# Side-chain preferences of a minibinder against an OsmC family peroxiredoxin

One glutamate distinguished the site on this target, an OsmC family peroxiredoxin from Bacteroidota. It lay where a helix gave way to a loop, and in the starting model it was held by both a lysine and an arginine of the binder, a helical minibinder of 74 residues. All structures described here were modelled, and every binding outcome was a prediction drawn from them rather than a measurement.

Target sequence: MTATVIYSGKLRTEATHSSGEKIVTDAPKDNKGSGEHFSPTDLVATSLASCFLTIVGIYCQEREIPLSEIRIDVEKIMAANPRRIAQINLGVDFMKNEWDETTRKKIIAAGKACPVAATLEHQVLIEYTFK

Starting binder sequence: GKFDEDLARQLRVAMSPYLKRIVRRAIKKALKALGIPPDKWLEAYLEYEIMEYLDRLIKQVVEELQRIFDEVNQ

Predicted complex (target, then binder):
């Protein structure tokens, strides 16, 4: 059992993870919702960034590479017929992390190989920009 | 009409996921043939480097096709 999701009215859902953690979603304003929480497709797009960072973290830990804050800005681009995510843009800012060029490339390669990316790549364009 | 630069970008992008699968398969076969044990980080790095090279080649091909298209339509 991964999670239980309940429709709680007004186009809102509440998901309870097996750990007890909770997530709330709204329909977005451009699809009849309130837009006060992440939409389901916002969660999909955001999960890609979280997955990227998680795999970077695992890689760096295994290699004893110093790793500090990384920021990712996420842009979701929708398409029609059917309504779907067409593209996710990830703006990756490595902030104060300084690595030689080879190490940086290996870190990027690790993050791009995350499971969410592998799941999405045949249906969703994923575009990365690195600062 | 002229080759649409947005269409050229769309074609390049559509090919990348297909190429990724081919490249992954080729890397696994090559490493096995060389007797190199499975290593997910090595495989990820090799895929990244190969895809960066292929993306540059795809951009060059698209640019050359656009040039040829423009010449034909003069």
């Amino acid at each position: 059992m991964t999670a239980t999701v309940i429709y709680s009215g007004k186009l809102r859902t509440e998901a309870t993870h097996s750990s007890g953690e909770k997530i709330v979603t709204d329909a977005p304003k451009d699809n009849k919702g309130s837009g006060e929480h992440f939409s389901p497709t916002d969660l999909v797009a955001t999960s890609l960034a979280s997955c990227f960072l998680t795999i970077v973290g695992i890689y760096c830990q295994e290699r004893e590479i110093p790793l500090s804050e990384i920021r990712i800005d996420v842009e979701k681009i929708m398409a029609a017929n059917p309504r779907r995510i067409a593209q996710i843009n990830l703006g990756v800012d490595f902030m104060k992390n300084e690595w030689d060029e080879t190490t940086r490339k290996k870190i990027i390669a690790a993050g791009k190989a995350c499971p969410v990316a592998a799941t999405l790549e045949h249906q969703v364009l994923i575009e990365y920009t690195f600062k | 009409g002229k080759f649409d630069e947005d269409l050229a970008r769309q074609l390049r992008v559509a090919m990348s996921p297909y190429l990724k699968r081919i490249v992954r398969r080729a890397i696994k076969k090559a490493l096995k043939a060389l007797g190199i044990p499975p290593d997910k980080w090595l495989e990820a790095y090799l895929e990244y480097e190969i895809m960066e090279y292929l993306d540059r080649l795809i951009k060059q091909v698209v640019e050359e096709l656009q040039r040829i298209f423009d010449e034909v339509n003069q």

Helix 1 of the binder ran past that glutamate, Glu121, and the target's nearby His122 and Leu125. Helix 2 laid Trp41, Tyr45 and Tyr48 against a helical surface of the target bearing Lys105, Lys106 and Lys112. At each step, mutations chosen by a script were made in the parent sequence, the best design so far, and judged against it.

## Helix 1, the target's strands and Glu121

The first step changed binder Gln10 to Arg, a mutation predicted to strengthen the interaction greatly. The glutamine had made no lasting contact, and the arginine lay near target Arg84, a pairing of like charges that did not itself explain the gain. Elsewhere, however, binder Asp6 formed a salt bridge with Arg84, while binder Val13 and Lys20 settled against target His122 and Glu121, respectively. The benefit may therefore have come from a better seating of the whole helix. Arg10 entered the parent sequence.

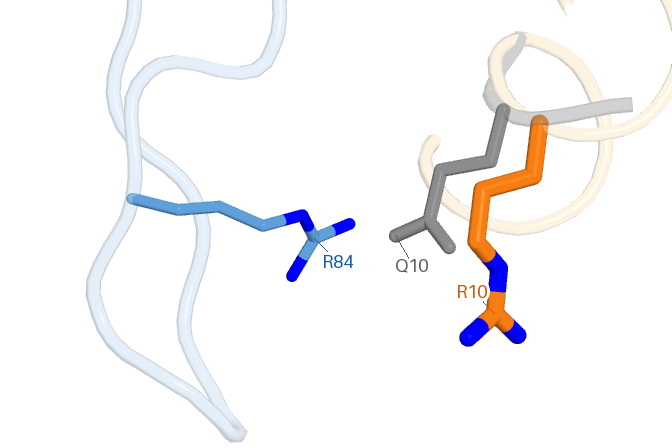
Gln10 to Arg beside target Arg84, with the old binder laid onto the new pose, the old side chain in gray, the new in orange and target residues in blue. These views use one predicted model apiece and draw its polar contacts as dashes; a bond that most other predictions lack is treated as absent in the text.

Predicted binding after the next mutation, binder Arg12 to Ile, was about the same. The arginine had rested on target Leu125 and formed a salt bridge with Glu127 of the same strand. Isoleucine kept only the nonpolar contact, and binder Lys59 took over the pairing with Glu127, which may have offset the loss. The parent sequence retained Arg12.

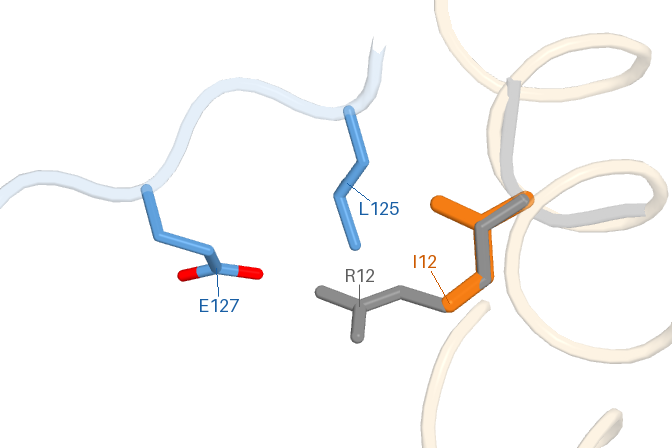
Arg12 to Ile, with target Leu125 and Glu127.

Under the paired mutations Arg9 to Lys, in helix 1, and Asp39 to Ser, in the binder's loop, modelled binding was severely impaired. Arg9 had lain across target Ala86, Gln87 and Leu125, whereas lysine only grazed the latter two. Ser39 gave up a salt bridge with target Arg63, and the contacts of binder Asp6 with Arg84 and binder Arg12 with Leu125 also disappeared. Positive charge alone seemed insufficient to preserve the packing at position 9, although the cost could not be divided between the mutations. Both were discarded.

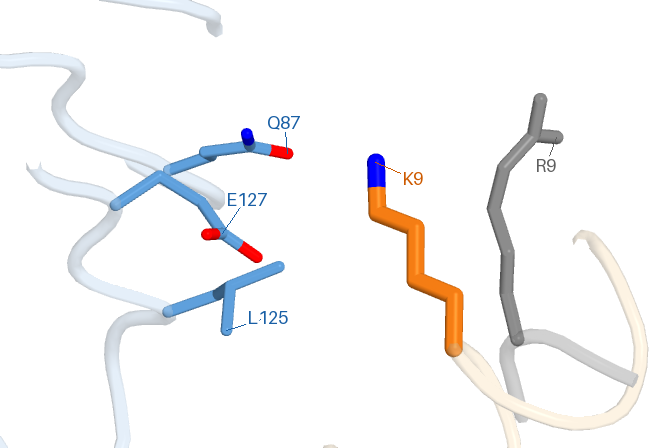
Arg9 to Lys, with the old binder laid onto the new pose and target Gln87, Leu125 and Glu127 drawn.

Per the model, changing binder Lys20 to Glu probably impaired recognition of the target, and by a large margin. The lysine had packed against target Glu121 and formed a salt bridge with it, so the mutation put one carboxylate beside another. Repulsion was the likely cause, and it appeared to unsettle the helix more widely, since binder Asp6 parted from target Arg84 and binder Arg9 from target Ala86. Lys20 was kept.

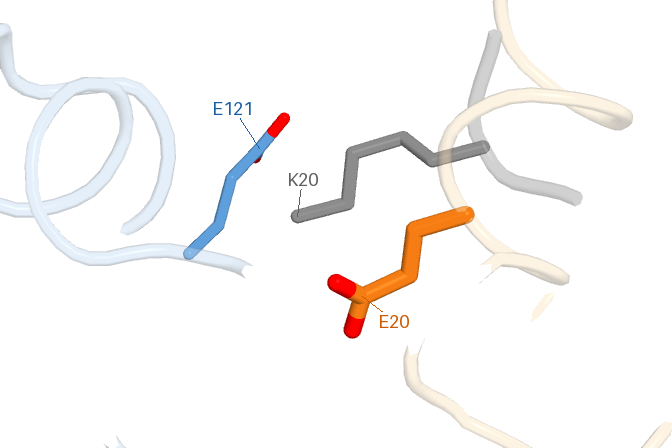
Lys20 to Glu, beside target Glu121.

## Packing surfaces of both helices

When Tyr48 to Phe was introduced into helix 2 of the parent sequence, predicted binding was weakened. Either ring lay against target Lys105, Ile108, Ala109 and Lys112, so the local contacts offered no clear explanation. The hydroxyl may have suited a surface lined with lysines. Farther away, binder Lys20 lost its packing against Glu121 and binder Asp39 its bridge to Arg63. The mutation was not adopted.

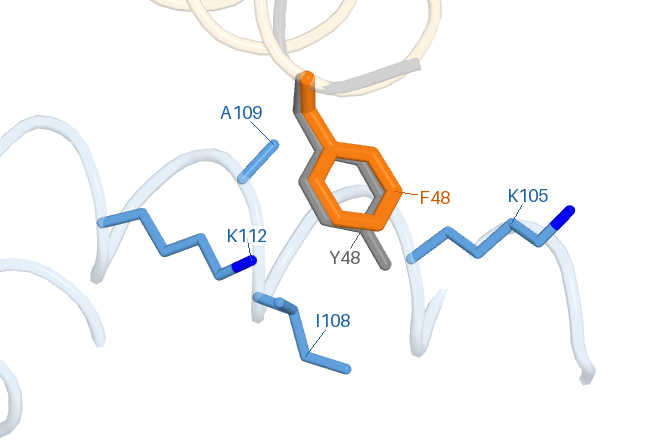
Tyr48 to Phe, among target Lys105, Ile108, Ala109 and Lys112.

Where Arg12 was mutated to Ala, the binder's computed affinity fell steeply. Alanine reached neither Leu125 nor Glu127 of the target, and binder Lys20 again lost its packing against Glu121. Since isoleucine had been tolerated without a charge, the comparison suggested that position 12 chiefly needed enough bulk to cover Leu125. The parent sequence stood.

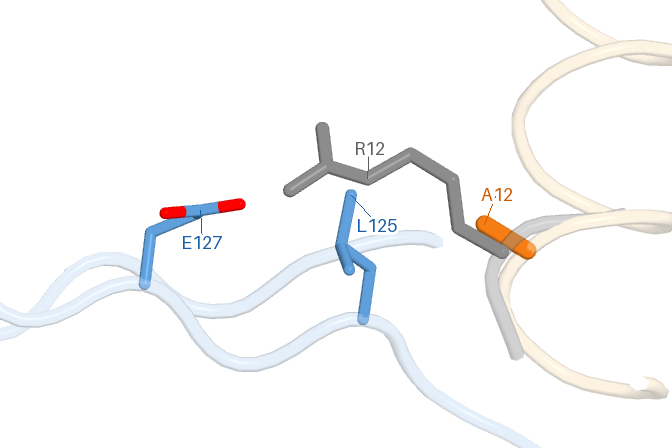
Arg12 to Ala, with target Leu125 and Glu127.

The seventh step combined Asp6 to Glu in helix 1 with Ala44 to Val in helix 2, and it weakened the predicted interaction. Glu6 preserved the salt bridge with target Arg84, and Val44 pressed against target Ala109 and Ala113, which the alanine had only brushed. Yet binder Asp39 lost its bridge to Arg63, and binder Trp41 and Tyr45 lost their packing against Glu62 and Ala109, respectively. The branched valine may have propped helix 2 away from the surface, but neither mutation was tested alone, and neither was kept.

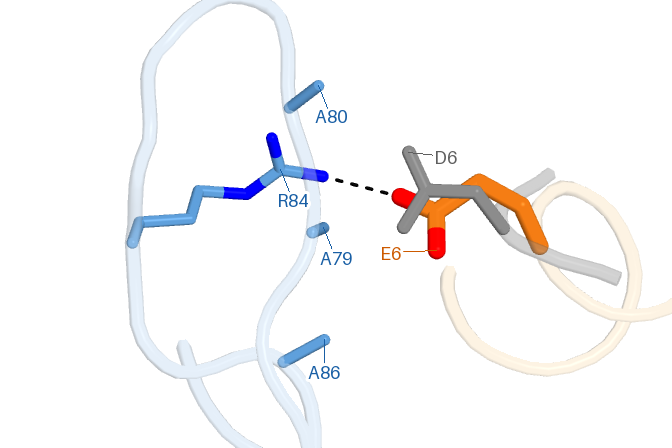
Asp6 to Glu, with target Ala79, Ala80, Arg84 and Ala86.

## The His122 loop and the lysine-bearing helix

Binding after Pro17 to Gln in helix 1 and Tyr48 to Asn in helix 2 was predicted to be stronger. The proline had simply rested against target Glu121 and His122. Glutamine kept that packing and added hydrogen bonds to the Glu121 backbone and to His122. Asn48 surrendered the ring's contacts with target Lys105 and Ile108, but stayed against Ala109 and Lys112 and hydrogen-bonded to the latter.

Some contacts lapsed elsewhere: the packing of binder Val13 on Val124 and of binder Trp41 on Glu62, and the bridge from binder Asp39 to Arg63. The new hydrogen bonds plausibly outweighed these losses, and removing a proline may have favored the helix, though the credit belonged only to the pair. Both mutations joined Arg10 in the parent sequence.

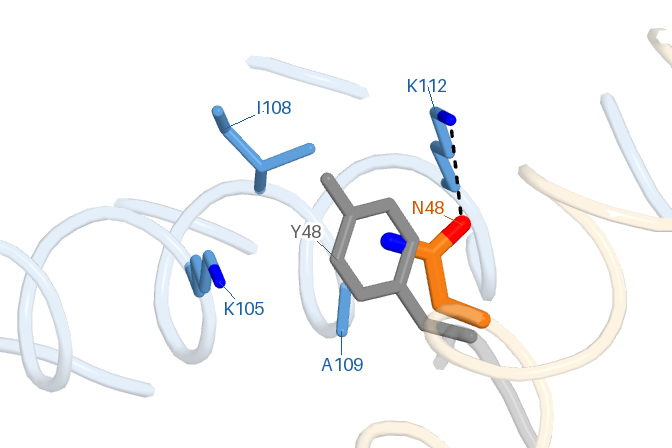
Tyr48 to Asn, among target Lys105, Ile108, Ala109 and Lys112.

Modelled binding under Leu42 to Glu, in helix 2, was essentially preserved. The leucine had no stable partner on the target, whereas the glutamate formed a salt bridge with target Lys106. An ion pair at the edge of an interface often repays little more than the cost of displacing water, which may have been the case here. Leu42 remained.

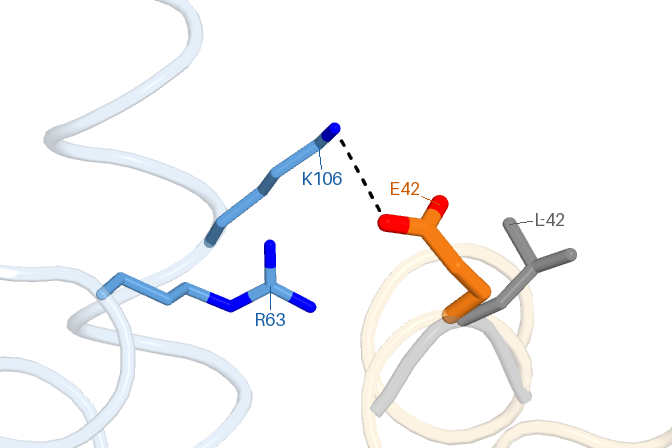
Leu42 to Glu, with target Arg63 and Lys106.

## The Ala86 patch and the Lys106 edge

According to the model, mutating binder Arg9 to Pro probably caused a large loss of recognition. Of the arginine's contacts with target Ala86, Gln87 and Leu125, proline retained only the one with Leu125. Its short ring presumably could not span the patch, and its lack of a backbone amide hydrogen may also have disturbed helix 1. It was not carried forward.

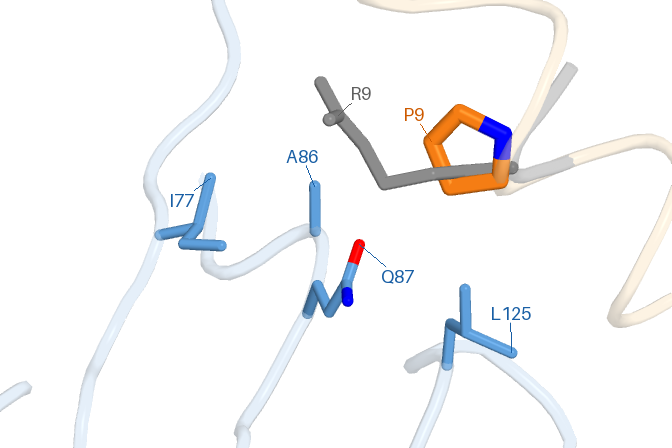
Arg9 to Pro, with target Ile77, Ala86, Gln87 and Leu125.

When Leu31 to Arg and Leu42 to Glu were introduced together into the parent sequence, predicted binding was left essentially unchanged. Position 31, in helix 1, made no persistent contact with either side chain, and Glu42 again paired with target Lys106. This agreed with the earlier indication that the bridge added little, and both leucines were retained.

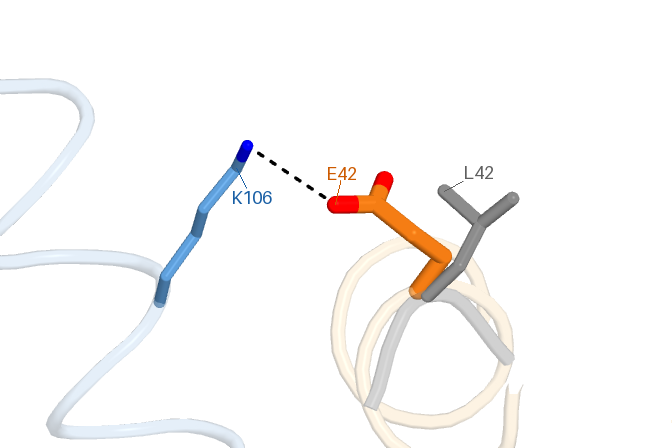
Leu42 to Glu, beside target Lys106.

Where Arg9 was changed to Gln, the binder's expected affinity dropped sharply. Glutamine made hydrogen bonds to the backbone of target Ala86 and Gln123 and still leaned on Ala86, but it no longer covered Gln87 or Leu125. Lysine, proline and glutamine had each reduced the packing at this position, which suggested that arginine's long chain and flat guanidinium group were worth more than added hydrogen bonds. Arg9 stayed.

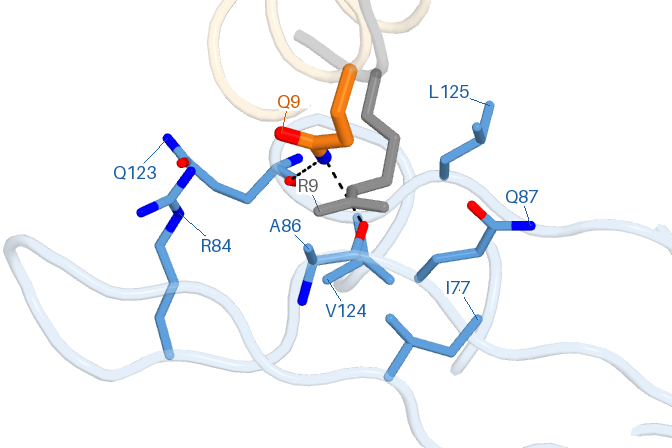
Arg9 to Gln, with target Ile77, Arg84, Ala86, Gln87, Gln123, Val124 and Leu125.

The effect of Tyr45 to Val, in helix 2, was to weaken the modelled interaction. The tyrosine had lain along target Lys105 and Lys106. Valine touched Lys106 and Ala109 instead, and binder Trp41 lost its hydrogen bond to target Glu62. A broad ring probably covered the aliphatic stems of the lysines better than a small branched side chain could. The parent sequence kept Tyr45.

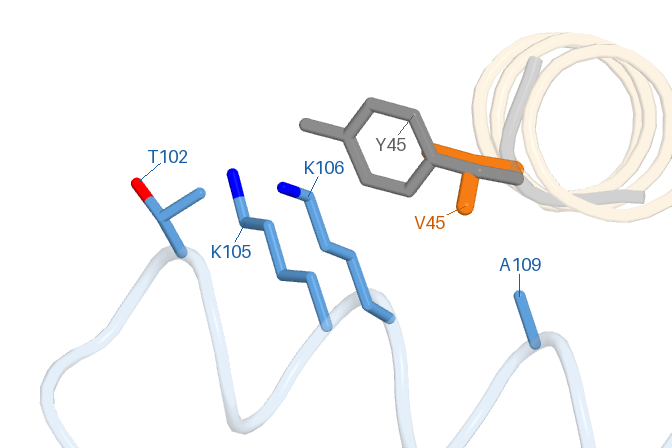
Tyr45 to Val, with target Thr102, Lys105, Lys106 and Ala109.

## Polar contacts around Lys112, Glu121 and Glu127

Computed binding after Asn48 to Asp and Lys59 to Pro, both in helix 2, was weaker. Asp48 stayed against target Ala109 and Lys112 and turned the hydrogen bond with Lys112 into a salt bridge. Position 59 had no regular contact before or after. The contacts thus did not account for the decline. A proline within the helix was a plausible cause, but the aspartate's own effect remained unknown. Neither mutation was adopted.

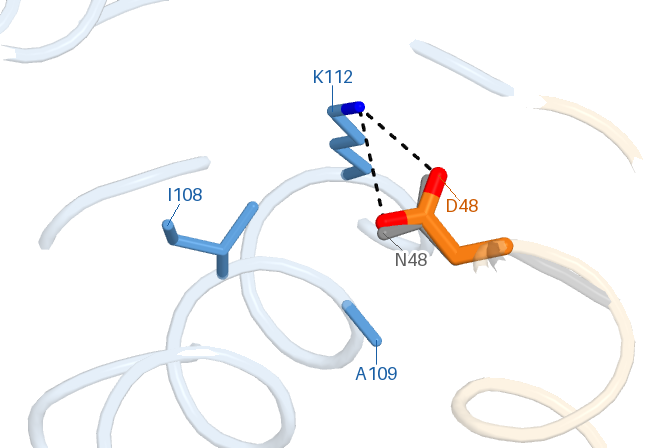
Asn48 to Asp, with target Ile108, Ala109 and Lys112.

Under Arg12 to Glu and Lys20 to Val, both in helix 1, predicted binding was impaired. Glu12 still covered target Leu125 but brought a negative charge close to Glu127, which binder Lys59 again engaged. Val20 abandoned the salt bridge with target Glu121. Either change could have been responsible. The decline was milder than with Ala12 or Glu20 in the earlier parent sequence, perhaps because Leu125 stayed covered and Glu121 faced no repulsion. The pair was set aside.

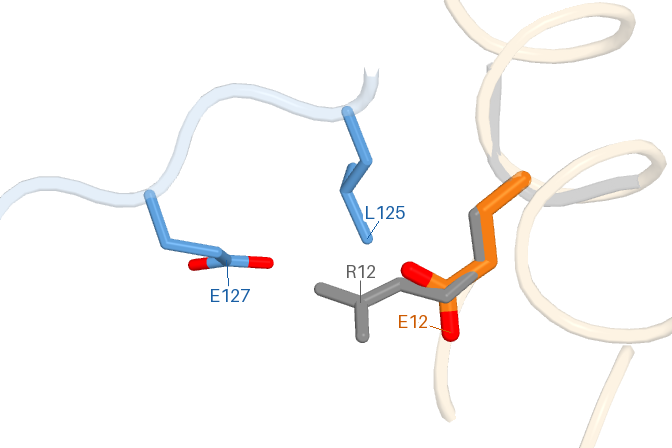
Arg12 to Glu, with target Leu125 and Glu127.

Per the model, Asp6 to His together with Gln17 to Ser, both in helix 1, probably impaired recognition. His6 exchanged the salt bridge with target Arg84 for contact with target Ala79. Ser17 still touched target His122 but, presumably for lack of reach, lost the glutamine's hydrogen bonds and its packing against Glu121. Renewed contacts of binder Val13 with Val124 and binder Tyr45 with Ala109 apparently did not compensate. The two mutations could not be judged separately, and neither was kept.

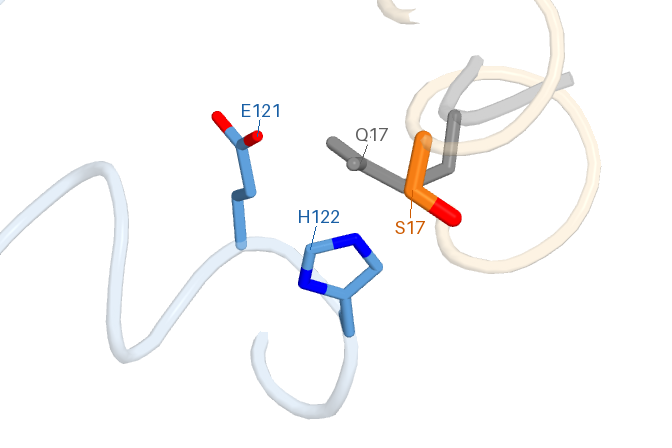
Gln17 to Ser, with target Glu121 and His122.

When Asp39 to Thr in the loop and Glu52 to Ala in helix 2 were introduced into the parent sequence, modelled binding was greatly weakened. Asp39 had by then only skimmed target Arg63, and threonine held no contact. Ala52 lost the salt bridge with target Lys112, while binder Tyr45 regained contact with Ala109. The missing bridge seemed the likelier cause, although a role for Asp39 could not be excluded, since both steps that replaced it had fared very poorly. The parent sequence was unchanged.

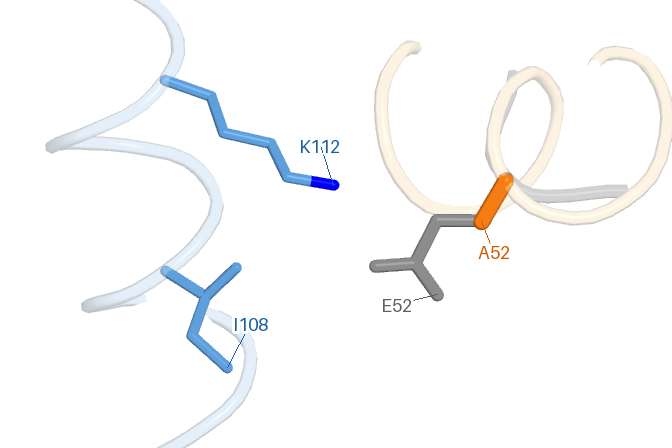
Glu52 to Ala, with target Ile108 and Lys112.

## The interface as a whole

The best design carried Gln10 to Arg, Pro17 to Gln and Tyr48 to Asn. It was predicted to bind far better than the starting design, and its interface was modelled with confidence.

Final binder sequence: GKFDEDLARRLRVAMSQYLKRIVRRAIKKALKALGIPPDKWLEAYLENEIMEYLDRLIKQVVEELQRIFDEVNQ

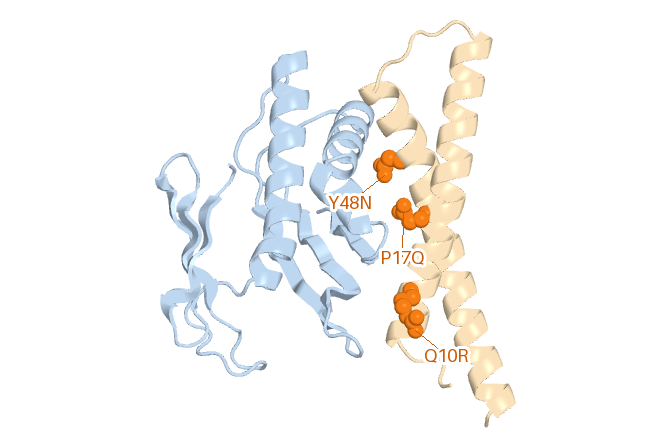
The whole final complex, with the target in pale blue, the binder in pale orange and the side chains that differ from the start as orange spheres.

Along helix 1, the predictions favored long side chains over the target's strands: arginine at position 9 across Ala86, Gln87 and Leu125, and arginine or isoleucine at position 12 over Leu125, with binder Val13 packed alongside. They favored Arg10, apparently for an indirect effect that included the pairing of binder Asp6 with target Arg84. Around target Glu121, the preferred arrangement combined positive charge from binder Lys20 and Arg24 with hydrogen bonds from Gln17, whose benefit was seen only together with Asn48.

Along helix 2, the favored design set Trp41 against target Ile55, Tyr59, Arg63 and Ala110, and an aromatic ring at position 45 against target Lys105 and Lys106. Binder Asn48 and Glu52 met target Lys112, and binder Glu49 paired with Lys105. Val13, Arg24, Trp41 and Glu49 of the binder were never varied, so their value rested on modelled contacts alone.

The predictions disfavored shorter side chains at binder positions 9 and 45, alanine at 12, an acid at 20 and phenylalanine at 48. Less directly, the paired mutations argued against extra bulk at 44, proline within helix 2 and removal of the acids at 6, 39 and 52. An added salt bridge to target Lys106 brought no appreciable predicted gain.